Interviewer: The target is a DUF1858 domain-containing protein from Bacteroidota.

Its sequence is: MEKLIITPKTKIYDLLQAYPQLEDVLIALAPPFKKLKNPVLRRTITKITTLNQAATIGGLNVEELVNTLRKEIGQESIGELSETETPYQTDRPAWFDEKKVVNSIDIRDMLHAGEQPVHEVLSAIKKLGNDEQLEVIAPFIPAPLLDKSLSLNYRHWLKKESNEKFVIYFRK

The starting minibinder is: NKELEEKFEKIFDKFEKAIEKLYELYQNGKISEEKFEKYVVDNFDDFLMKLLASAVTYRYKNQ

Designer: Every complex here is a model, and every binding outcome is predicted rather than measured.

Interviewer: With the starting binder as the template, the first mutant has I to P at position 19, D to N at 46 and R to K at 59. Is it expected to keep, gain or lose binding?

Designer: Likely to lose a great deal. Binder I19 rests against target L41 and I45, while binder D46 and R59 only graze the target. The mutant cannot be placed reliably. Proline may disrupt the first helix, though its effect isn't isolated.

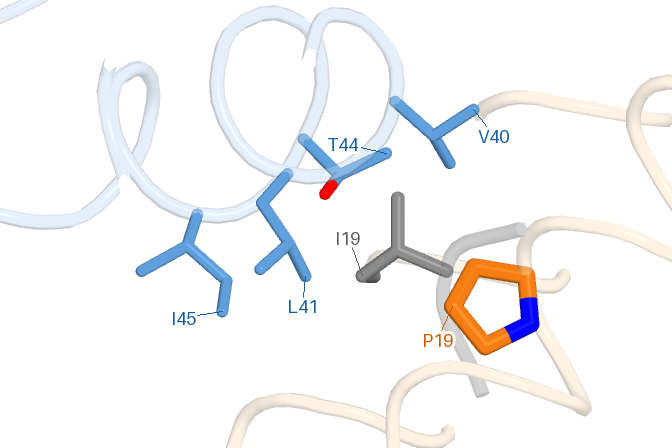
I to P at position 19 beside target V40, L41, T44 and I45, with the old side chain gray, the new one orange and target residues blue. Here and below, any dashes link polar atoms that lie close in one sampled model; the discussion ignores those that don't recur across predictions.

Interviewer: Does E to H at position 16 push predicted affinity up or down?

Designer: Down. Binder E16 forms a salt bridge with target K35, hydrogen-bonds to N38 and touches L41. Histidine still reaches these residues, but offers K35 only a hydrogen bond, which suggests the negative charge matters.

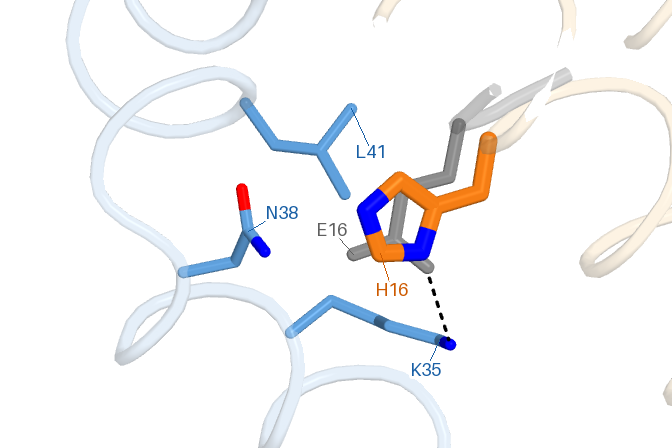
E to H at position 16, with target K35, N38 and L41.

Interviewer: Take F to V at position 8, D to F at 45 and F to I at 47. Does that improve modeled binding, or is it a liability?

Designer: It's a large predicted liability. Binder F45 gains contact with target Q53, V118, P144 and K148, but position 47 lets go of target I57, and position 8 stays marginal. The new packing apparently cannot offset the losses, though no single mutation can be blamed.

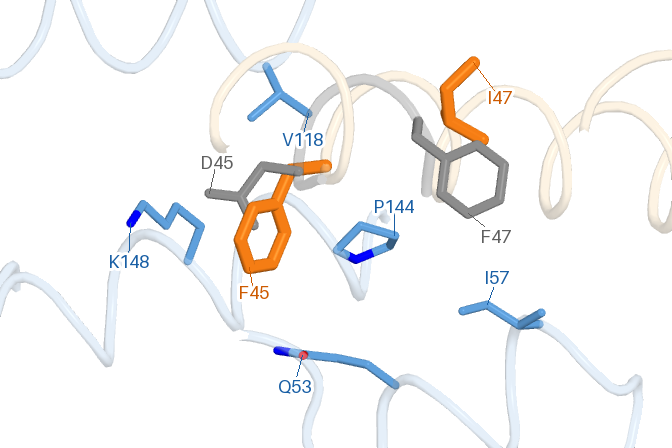
D to F at position 45 and F to I at 47, with target Q53, I57, V118, P144 and K148.

Interviewer: Should I expect E to L at position 20 to keep, gain or lose binding?

Designer: Expect a loss. Leucine still lies against target V40, but its side chain cannot make glutamate's hydrogen bond to target N38. Binder I19 and F44 also slip off target I45. The polar contact may help seat the helix.

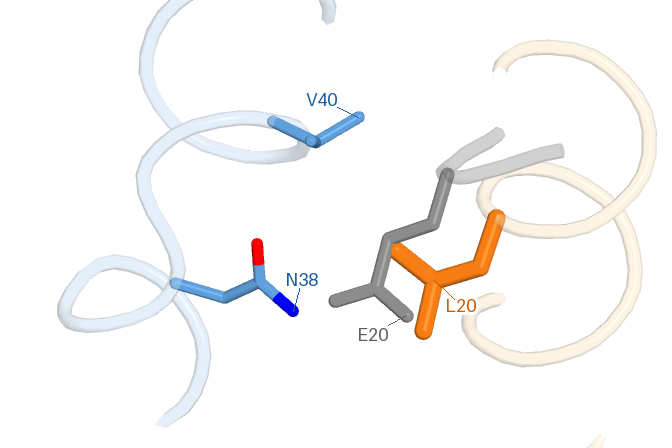
E to L at position 20, with target N38 and V40.

Interviewer: Which way does computed affinity move with E to D at position 16, F to N at 36 and V to T at 56?

Designer: Far down, in the prediction. The shorter binder D16 keeps the salt bridge to target K35 but no longer reaches N38 or L41. Position 36 loses target T44, and position 56 keeps target F140 but loses P139. Any of these could contribute.

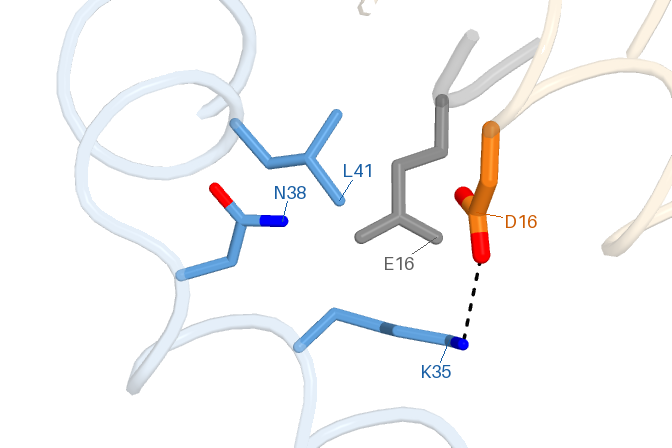
E to D at position 16, with target K35, N38 and L41.

Interviewer: Is L to P at position 48 a predicted improvement or a liability?

Designer: A severe liability, as modeled. Binder L48 nestles among target Q53, I57 and P144, and with proline no trustworthy arrangement emerges. Proline lacks the backbone hydrogen a helix needs, so it probably distorts the second helix where it meets the target.

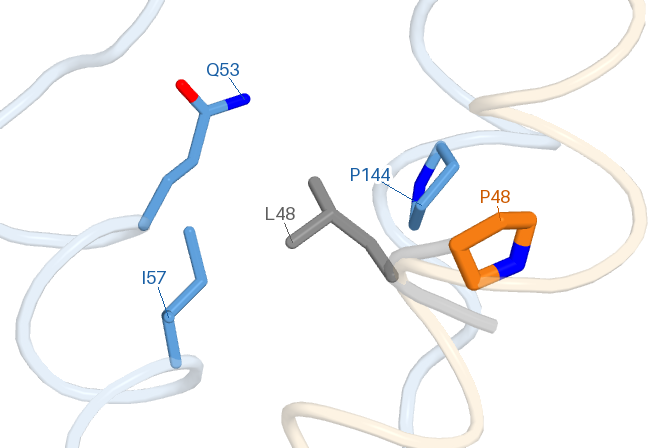
L to P at position 48, laid onto the template's pose, with target Q53, I57 and P144.

Interviewer: Is I to V at position 19 expected to keep, gain or lose binding?

Designer: Likely to keep it, so the template stays unchanged. Valine is a carbon smaller but still branched and hydrophobic, and it touches target L41 and I45 as isoleucine does.

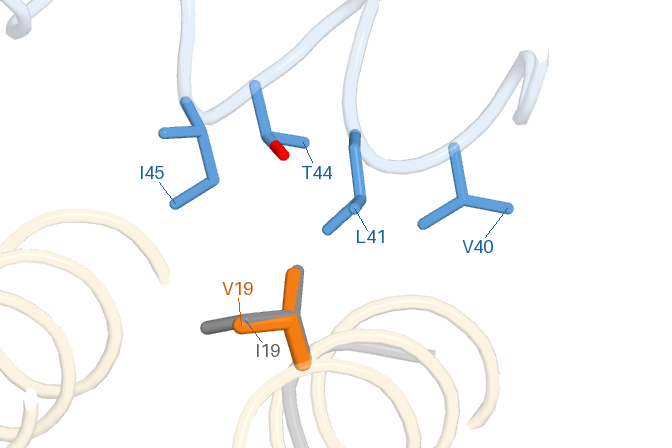
I to V at position 19, the old binder laid onto the new pose, with target V40, L41, T44 and I45.

Interviewer: Do F to H at position 8, L to I at 48 and V to T at 56 push predicted affinity up or down?

Designer: Neither direction, it seems, and none is kept. Binder I48 holds target I57 and P144 but loses Q53. Binder H8 gives up a marginal contact, and binder T56 only brushes target P139 and F140. Some looser packing appears tolerable here.

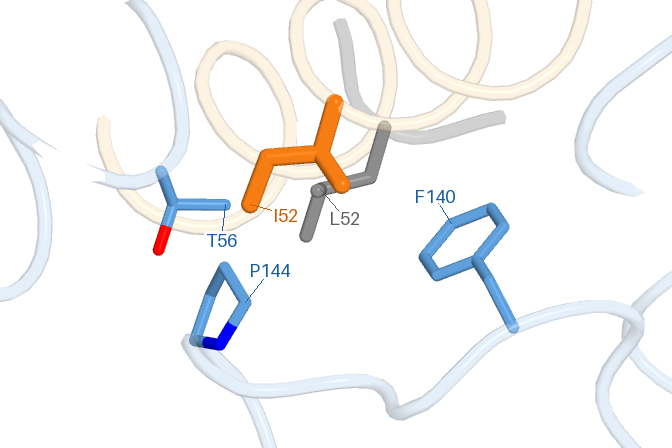
L to I at position 52, with target T56, F140 and P144.

Interviewer: One mutant belongs just before that one, on the same template: E to L at position 20, V to W at 41 and L to I at 52. Does it improve predicted binding, or is it a liability?

Designer: It's a large predicted liability, with no dependable placement, so contacts cannot explain it. In the template, binder V41 skims target I48 and binder L52 leans on target F140. Leucine at 20 is already unfavorable alone, and tryptophan may add crowding. By contrast, the mutant with isoleucine at 48 stays seated.

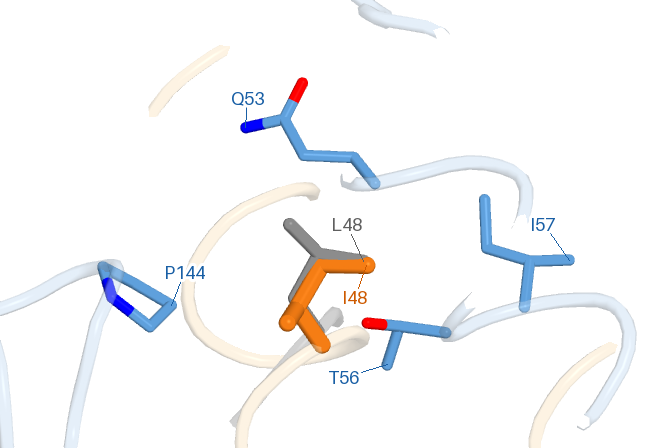
L to I at position 48, with target Q53, T56, I57 and P144.

Interviewer: Is D to E at position 46 expected to keep, gain or lose binding?

Designer: Likely to gain, and this mutant becomes the template. Binder D46 hardly reaches target Q116. Glutamate lies against Q116 and V118 and hydrogen-bonds to the backbone of target V118 and H119. The charge is unchanged, so the extra reach is the probable cause.

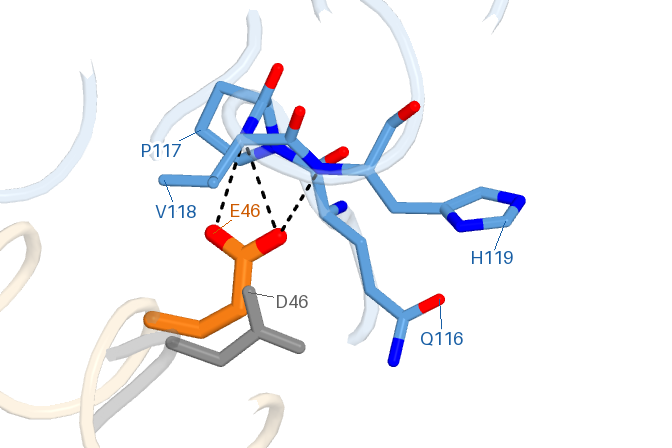
D to E at position 46, with target Q116, P117, V118 and H119.

Interviewer: Where does predicted affinity go with I to R at position 19, Y to F at 23 and Y to N at 60?

Designer: Sharply down. Binder R19 abandons target L41 and I45, a hydrophobic patch that probably suits a charge poorly. Binder F23 loses tyrosine's contact with target V40 and its hydrogen bond to R43. Binder N60 still bonds to target E164, so I suspect the first-helix mutations.

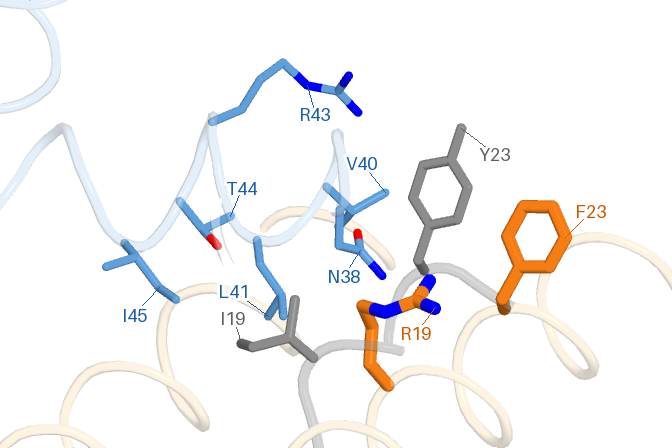
I to R at position 19 and Y to F at 23, with target N38, V40, L41, R43, T44 and I45.

Interviewer: Do E to R at position 16, E to V at 46 and V to L at 56 help modeled binding or hurt it?

Designer: They are predicted to hurt it. Binder R16 loses the salt bridge to target K35, which it may repel, and binder V46 cannot make glutamate's bonds to the target backbone. Binder L56 adds contact with target P139, apparently too little to compensate.

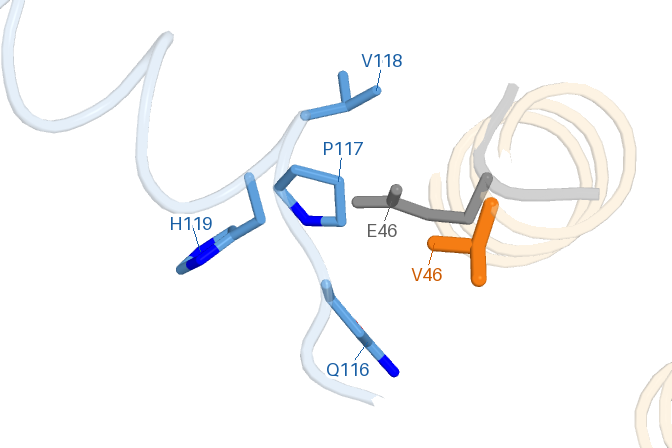
E to V at position 46, with target Q116, P117, V118 and H119.

Interviewer: With E to M at position 5, I to V at 19 and Y to R at 60, is binding expected to hold, rise or fall?

Designer: Likely to rise, and all three join E46 in the template. Binder M5 reaches target P32, where glutamate had no lasting contact. Binder R60 replaces a hydrogen bond to target E164 with a salt bridge. Binder V19 keeps target L41 but loses I45. It was neutral alone, so the gain plausibly comes from one or both of the others.

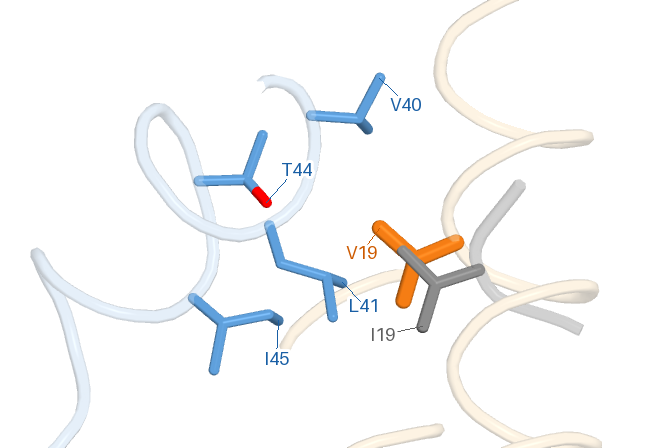
I to V at position 19, with target V40, L41, T44 and I45.

Interviewer: Does F to H at position 44 push computed affinity up or down?

Designer: Down. Binder F44 spans target I45, I48, T49, Q53 and I57. Histidine hydrogen-bonds to T49 but loses Q53 and I57, and binder E46 loses part of its hold. This largely hydrophobic site seems to prefer the larger, nonpolar ring.

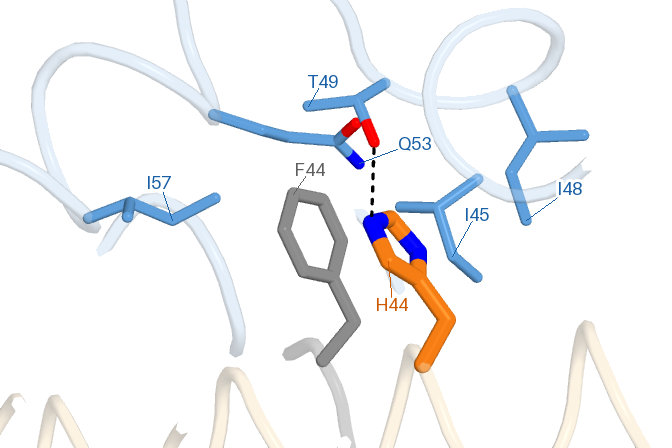
F to H at position 44, with target I45, I48, T49, Q53 and I57.

Interviewer: Does F to L at position 15 improve predicted binding, or is it a liability?

Designer: It's a predicted liability. Both side chains touch target I45, so the local contacts don't explain it. Binder E46 loses its bonds to the backbone of target V118 and H119, hinting that the ring helps position the helices.

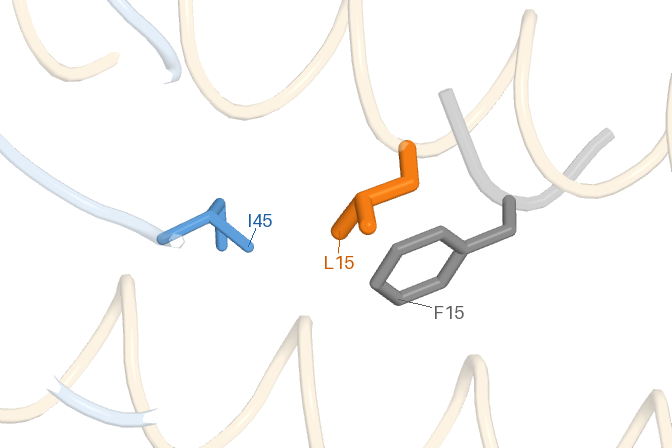
F to L at position 15, with target I45.

Interviewer: Is a mutant with F to H at position 12, E to N at 16 and Q to L at 63 expected to keep, gain or lose binding?

Designer: Likely to lose heavily. Binder F12 covers target P32, K35, L41 and I57, whereas histidine retains only P32. Binder N16 has no charge to pair with target K35. Position 63 is peripheral, so the other mutations probably matter more.

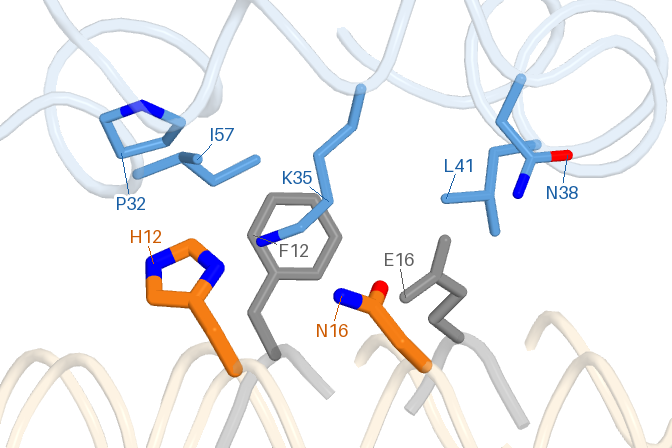
F to H at position 12 and E to N at 16, with target P32, K35, N38, L41 and I57.

Interviewer: Which design comes out best overall?

Designer: The one with E to M at position 5, I to V at 19, D to E at 46 and Y to R at 60. It is predicted to bind better than the start, with a confidently modeled interface.

Its sequence is: NKELMEKFEKIFDKFEKAVEKLYELYQNGKISEEKFEKYVVDNFDEFLMKLLASAVTYRRKNQ

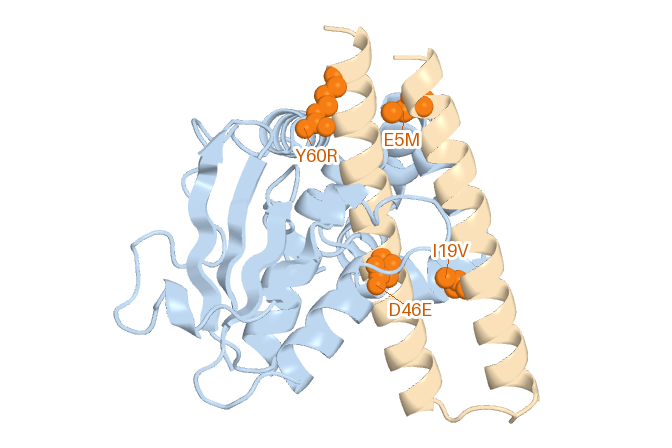
The final complex, with the target pale blue, the binder pale orange and side chains that differ from the start as orange spheres.

Interviewer: What does this target want from a binder?

Designer: The predictions favor a hydrophobic center. Binder F12, F15, F44 and F47, with aliphatic residues at 19 and 48, cover the surface around target L41, I45 and I57. Binder M49, L52, A53 and V56 cover the region around target F140.

Around that center, they favor glutamates: at 16 for target K35 and N38, at 20 for N38, and at 46 to reach the backbone of target V118 and H119. Methionine at 5 and arginine at 60 look useful, though they appear only together.

They disfavor proline within the helices, smaller or more polar replacements for the central phenylalanines, the loss of those glutamates, and probably a positive charge at 16 or 19.